Interviewer: This site on a DUF2281 domain-containing protein mixes aromatic rings and small alanines on helices with basic side chains and a polar loop. How can a nanobody cover the greasy parts while giving the polar groups suitable partners?

The target sequence is: MNEDNSKRIWAYMQKAGDRLAGKLPPSRHHPKGRNPYAHIAICVRSKFEMTYKEIPDERIDEVIEYIEHLVQNPS

The starting nanobody, numbered sequentially rather than by an antibody scheme, is: EVQLVESGGGVVQPGGSLRLSCAASGFISDDYLMSWVRQAPGKGPEWVSWILDEGDNTFYADSVKGRFTISRDNSKNTLYLQMNSLRPEDTALYYCATDDLEDPYGYSSSQGTLVTVSS

Backbone model:
């Protein structure tokens, strides 16, 4: 992604983490609580097999749609 | 396995400053999200600040924005938190944590260092 789109996606990911805060199911691997911001970053990297900054600009709407899915389906 | 050792906690007056350090041993890369977390007595954890992509992407909780600065020195595998303008409500156990962006089970945290802000 170009720099403007990378900043836009980063901000969107942080706002998505805010929306997920307190909503993620507990995990024994996170005894002190789950980090919703890490969850979003992990899922995006897993789905697209690259960091958000490496995703082509043409796919920005796909990235936003997936992040929205993550917020609506906390797992 | 990443092992994390923090230092720099202590007692400080309101308005004072402290610098926390978190040294990582073992594996660390720009594929890890590194964060500072605090937990006050009787409260849940609060993610204070985190950093990704060798320092290009930082985030701060609203409660600390403008007062705290996170940074990472990848050559020393060390995470820092510069805390300025400290307030009594900043009193907590501070620890650092890592999340592996490629493994949802790749979580590590330090034991924590106490920061006490008291007159």
């Amino acid at each position: 992604m170009n720099e403007d789109n990378s900043k836009r996606i980063w901000a969107y990911m942080q706002k998505a983490g805010d929306r997920l805060a307190g909503k993620l199911p507990p995990s024994r691997h996170h005894p002190k609580g789950r980090n919703p911001y890490a969850h979003i970053a992990i899922c995006v990297r897993s789905k697209f097999e690259m960091t958000y900054k490496e995703i082509p600009d043409e796919r920005i709407d796909e990235v936003i749609e997936y992040i929205e899915h993550l917020v609506q389906n906390p797992s | 396995e990443v092992q994390l050792v923090e230092s720099g906690g202590g007692v400080v007056q309101p308005g004072g400053s402290l610098r926390l350090s978190c040294a990582a041993s073992g594996f660390i890369s720009d594929d890890y999200l590194m964060s500072w977390v605090r937990q006050a007595p009787g409260k849940g954890p609060e993610w204070v600040s985190w950093i990704l992509d060798e320092g290009d992407n930082t985030f701060y909780a609203d409660s600390v924005k403008g007062r705290f600065t996170i940074s990472r020195d990848n050559s020393k595998n060390t995470l820092y938190l510069q805390m300025n303008s400290l307030r009594p409500e900043d009193t907590a156990l501070y620890y650092c944590a890592t999340d592996d962006l490629e493994d949802p089970y790749g979580y590590s945290s330090s034991q924590g260092t106490l920061v006490t802000v008291s007159s």

Designer: Each step tests swaps against the template, meaning the best design so far. Structures and outcomes are computed, not measured, and reflect how a predictive model rates each variant's interface.

Interviewer: We begin with N57S. Binder Asn57 rests against target Trp10 and hydrogen-bonds to target Tyr52.

Designer: The prediction is level, so the template stays. Serine keeps both contacts, suggesting that a smaller polar side chain can do the same job.

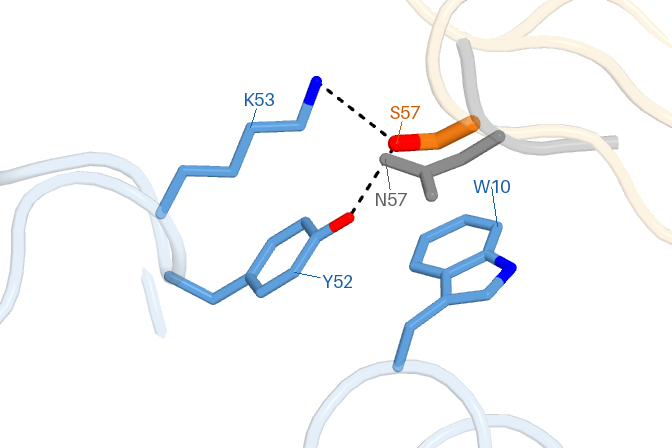
N57S, with the old side chain in gray, the new in orange, and target Trp10, Tyr52 and Lys53 in blue. Only one of the repeated predictions is pictured each time, with dashes for its possible hydrogen bonds; the text follows the consensus of the predictions, so the two can differ.

Interviewer: What about W50S, D56G, D100N and L101I? Binder Trp50 meets target Tyr37 and hydrogen-bonds to Gln14, while binder Leu101 covers target Ala41. Binder Asp100 grazes target Ile42, and binder Asp56 has no steady partner.

Designer: They roughly tie and are not kept. Ser50 gives up the tryptophan's contacts, Ile101 shifts to target Ile42, and binder Asp31 loses its salt bridge. New hydrogen bonds to target Asn35 and His30 may compensate.

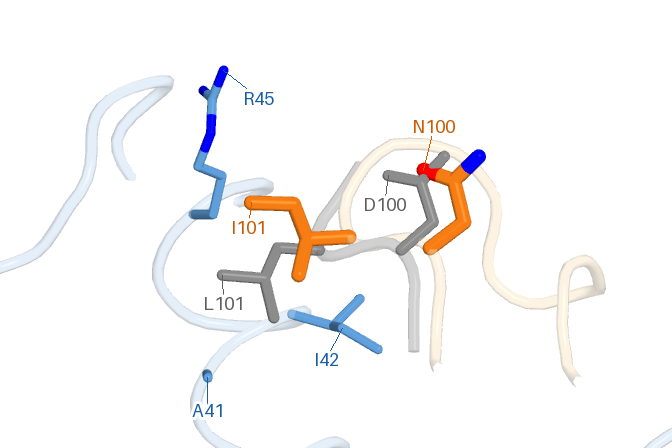
L101I and D100N beside target Ala41, Ile42 and Arg45.

Interviewer: And S35G with Y107N? Binder Ser35 brushes target Asn35, and binder Tyr107 lies against target His30 in the loop.

Designer: The pair is inferior by the score, with no reliable placement on the target. Glycine may loosen the backbone, or the ring may be missed, but this step cannot separate the two.

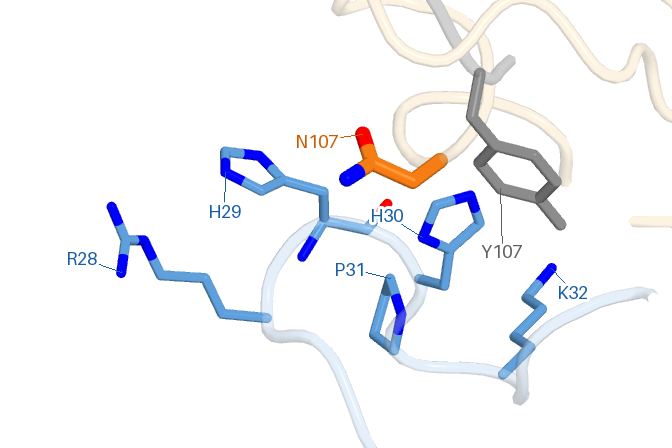
Y107N overlaid on the template's pose, near target His29, His30 and Lys32.

Interviewer: Next come L52F, D99K, Y105H and Y107Q. The old residues touch target Trp10, Ala38, His29 and His30, respectively.

Designer: This variant comes out behind in the prediction, and its pose is uncertain. Reversing a negative charge near a fairly basic site could be costly, though any of the swaps might contribute.

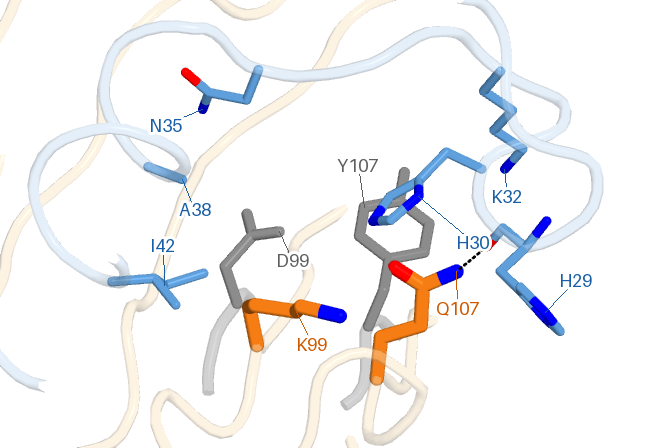
Y107Q and D99K with target His30, Lys32, Asn35 and Ala38.

Interviewer: How do S35T and Y105F fare? The serine lightly touches target Asn35, and the tyrosine leans on target His29.

Designer: About even, leaving the template unchanged. Thr35 hydrogen-bonds to target Asn35, and Phe105 retains the histidine contact, so the tyrosine hydroxyl looks dispensable.

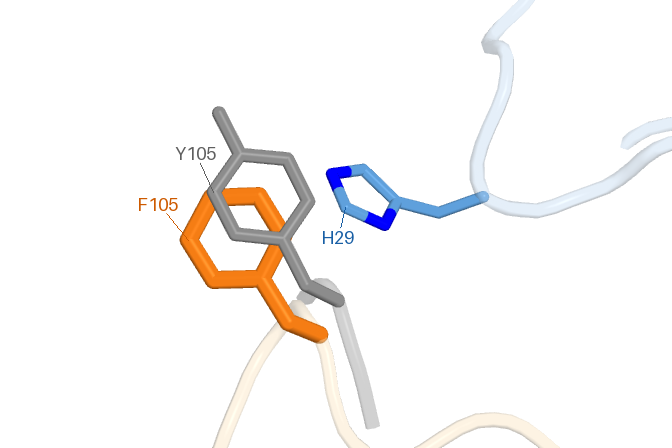
Y105F beside target His29.

Interviewer: Take D31F, S35P, E102D and Y107H. Both acids form salt bridges with target Arg45, while the serine and tyrosine sit by target Asn35 and His30.

Designer: The combination is inferior by the score, and no dependable pose emerges. Removing one acid and shortening the other may leave the arginine poorly paired, and proline could distort a framework strand.

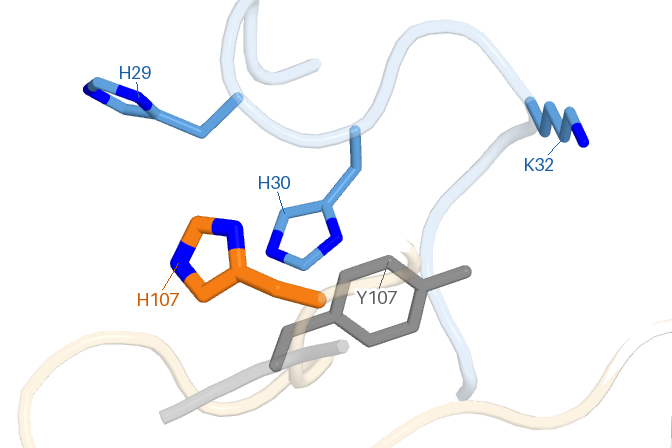
Y107H with target His29, His30 and Lys32.

Interviewer: What does L101W do alone, replacing the leucine over target Ala41?

Designer: It comes out behind in the prediction, without a trustworthy pose. Tryptophan's broad, rigid rings are probably too bulky for this spot on the helix.

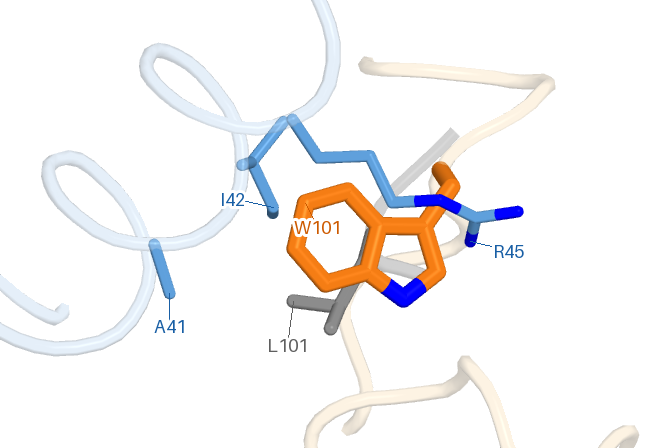
L101W with target Ala41, Ile42 and Arg45.

Interviewer: And D31Q, which replaces an aspartate paired with target Arg45?

Designer: The score is essentially unchanged, and aspartate stays. Glutamine only skims the arginine, so that salt bridge appears to add little, perhaps because binder Glu102 also supplies a negative charge.

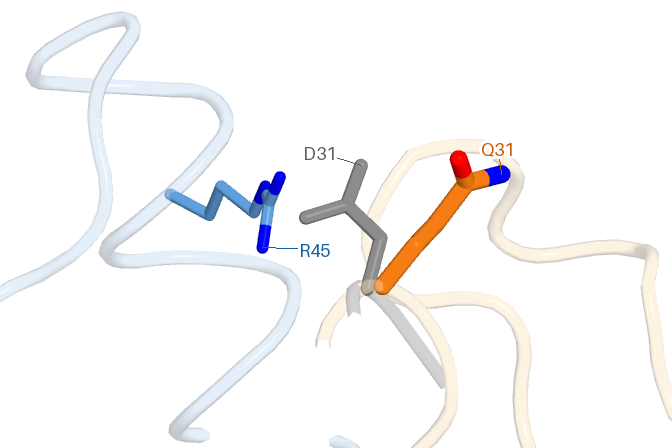
D31Q beside target Arg45.

Interviewer: Now W50V with Y105D. The tryptophan engages target Gln14 and Tyr37, and the tyrosine meets target His29.

Designer: This pair comes out ahead in the prediction and becomes the template. Val50 keeps the Tyr37 contact but loses the hydrogen bond, and Asp105 still meets His29. Binder Asp31, Ser35 and Trp47 gain contacts with target Arg45, Asn35 and Pro36, respectively. An acid may suit this loop of histidines and basic residues, although neither swap is isolated.

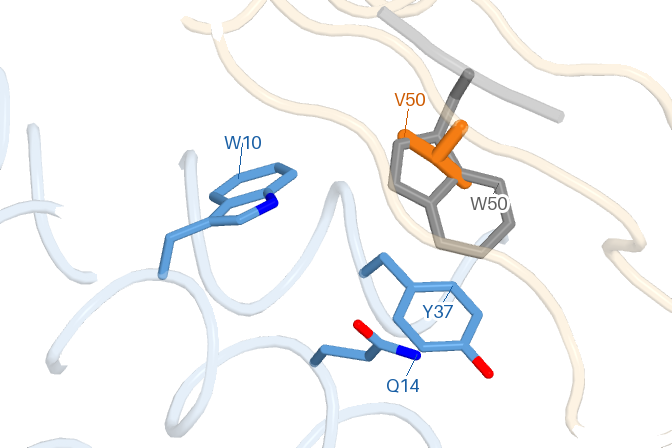
W50V with target Trp10, Gln14 and Tyr37.

Interviewer: What follows from D31S and D100E? Binder Asp31 now lies against target Arg45 as well as pairing with its charge, and binder Asp100 grazes target Ile42.

Designer: It is a draw, and neither is retained. Ser31 hydrogen-bonds to the arginine, Glu100 remains peripheral, and binder Pro104 gains a backbone hydrogen bond to target His30. Again, position 31 seems not to need a charge.

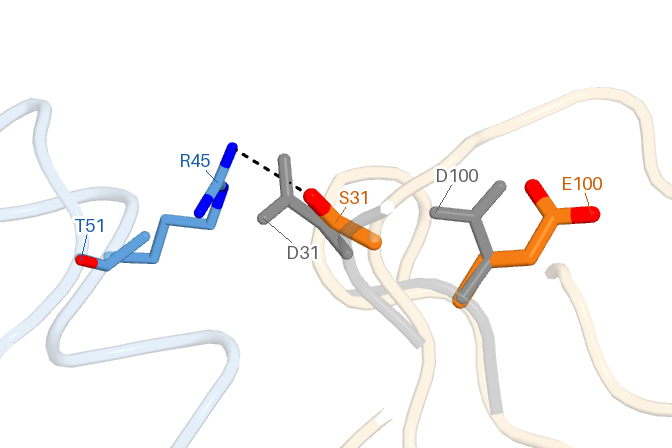
D31S and D100E with target Arg45 and Thr51.

Interviewer: Consider F59T with D99K. Binder Phe59 covers target Gln14 and Tyr37, while binder Asp99 hydrogen-bonds to target Asn35 and touches Ala38.

Designer: That is far inferior by the score, with no convincing placement. Both variants carrying Lys99 fall behind, which casts suspicion on a long, positive side chain there, but losing the phenyl ring could also matter.

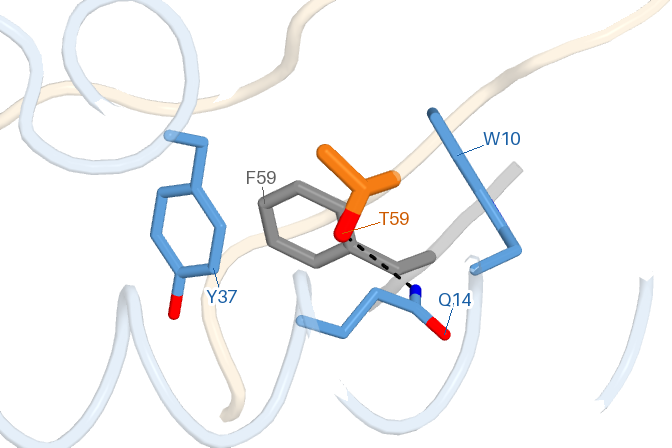
F59T with target Trp10, Gln14 and Tyr37.

Interviewer: How about V50W and L101Y? The valine touches target Tyr37, and the leucine spans target Ala41 and Ile42.

Designer: They come out far behind in the prediction, and the pose is unresolved. Since the starting design accommodates Trp50, the likelier trouble is another large aromatic at binder position 101.

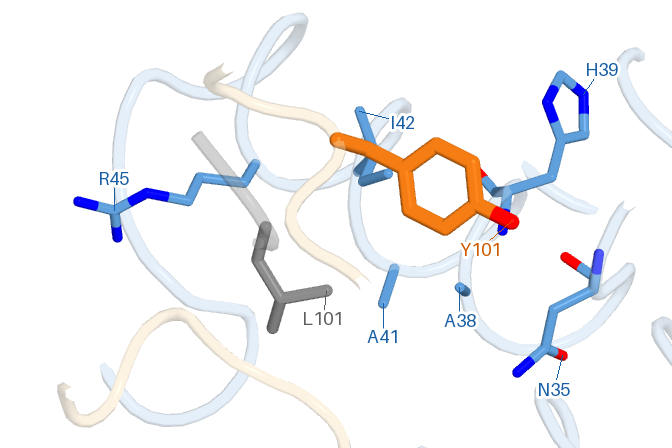
L101Y overlaid on the template's pose, near target Ala38, Ala41, Ile42 and Arg45.

Interviewer: Then L33F with F59Y. Binder Leu33 sits on target Ala38, and binder Phe59 on target Gln14 and Tyr37.

Designer: The result is superior by the score, and both swaps enter the template. Phe33 reaches target Trp10, Tyr37, Ala38 and Ala41, while Tyr59 adds a hydrogen bond to target Asp18. The small alanines plausibly leave room for a ring to settle beside the target's aromatics, though either swap could supply the gain.

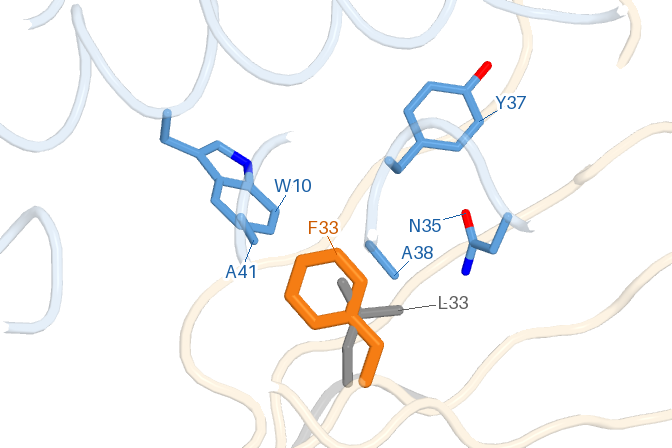
L33F with target Trp10, Tyr37, Ala38 and Ala41.

Interviewer: What of V50W, G55S, N57S and Y107H? The valine meets target Tyr37, the glycine has no steady partner, and the tyrosine rests on target His30. The asparagine touches target Trp10 and hydrogen-bonds to target Tyr52 and Lys53.

Designer: Together they come out ahead in the prediction and are carried forward. Trp50 contacts target Trp10 and Tyr37 and regains the Gln14 hydrogen bond. Ser57 lies against target Trp10 and Tyr52, still bonding to the latter, Ser55 brushes target Lys53, and His107 keeps the His30 contact.

Binder Asp53 also gains a salt bridge to target Lys53. Against that, binder Asp56 approaches the like-charged target Glu3, binder Phe33 leaves target Trp10, and binder Tyr59 loses target Asp18 and Tyr37. A closer fit around the target's aromatics may outweigh those costs, but no single swap can take the credit.

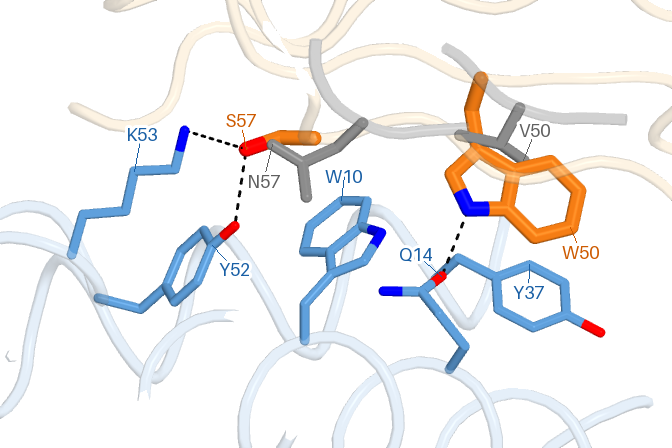
N57S and V50W with target Trp10, Gln14, Tyr37, Tyr52 and Lys53.

Interviewer: What happens with S35G alone? That serine makes only glancing contact with target Asn35.

Designer: By the score, it is far inferior. Glycine has no steady target contact, and binder Trp47 loses target Gly33, Arg34 and Pro36, although binder Ser55 gains a hydrogen bond to target Lys53. A side chain at 35 probably supports the framework surface that holds Trp47 against the target.

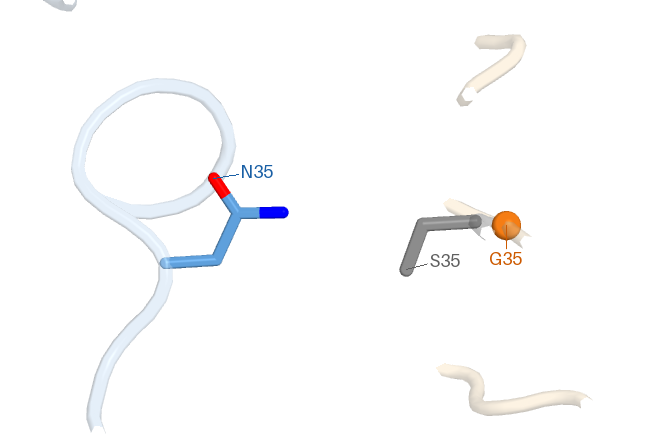
S35G beside target Asn35.

Interviewer: And Y59S, where the tyrosine now rests only on target Gln14?

Designer: Serine is superior by the score and joins the template. It keeps that contact with a much smaller side chain, but the contacts do not explain the gain. A ring is evidently unnecessary here in this design.

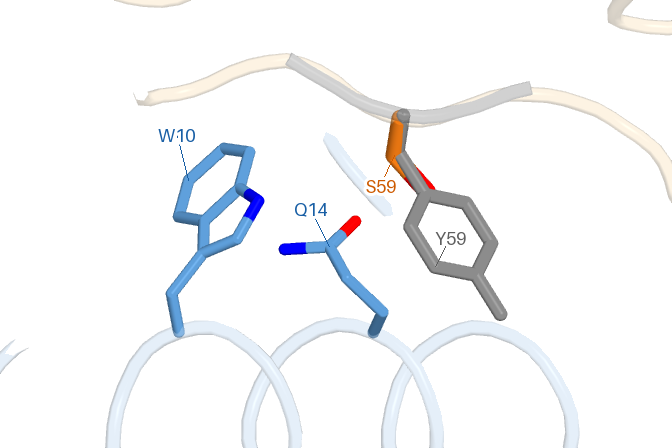
Y59S with target Trp10 and Gln14.

Interviewer: Which design leads overall?

Designer: That last template, which comes out far ahead of the start in the prediction and has a confidently modelled interface. It carries L33F, G55S, N57S, F59S, Y105D and Y107H, with Trp50 restored.

Its sequence is: EVQLVESGGGVVQPGGSLRLSCAASGFISDDYFMSWVRQAPGKGPEWVSWILDESDSTSYADSVKGRFTISRDNSKNTLYLQMNSLRPEDTALYYCATDDLEDPDGHSSSQGTLVTVSS

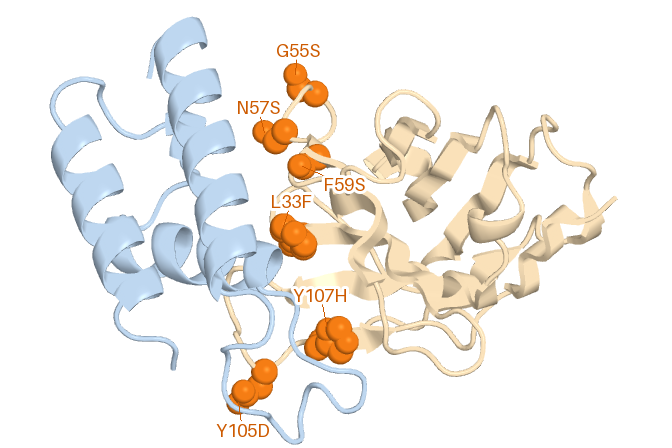
The final complex, with the target in pale blue, the binder in pale orange, and side chains that differ from the start as orange spheres.

Interviewer: So what does this target want from a binder?

Designer: The predictions favor an aromatic center: binder Phe33 over target Tyr37, Ala38 and Ala41, binder Trp47 along target Gly33 to Pro36, and binder Trp50 against target Trp10 and Tyr37, although smaller residues can serve at 50. Beside these, they favor an aliphatic side chain such as leucine at binder position 101, serine or threonine at 35, and serines at 57 and 59.

Around the edge, the leading design pairs binder Glu102 with target Arg45, and binder Asp53 and Asp56 with target Lys53. Binder Asp99, Asp105 and His107 meet the target's loop histidines, while position 31 tolerates neutral polar residues.

The clearest things to avoid in the binder are glycine at 35 and bulky aromatics at 101. Lysine at 99 and proline at 35 are also suspect, though they appear only alongside other swaps.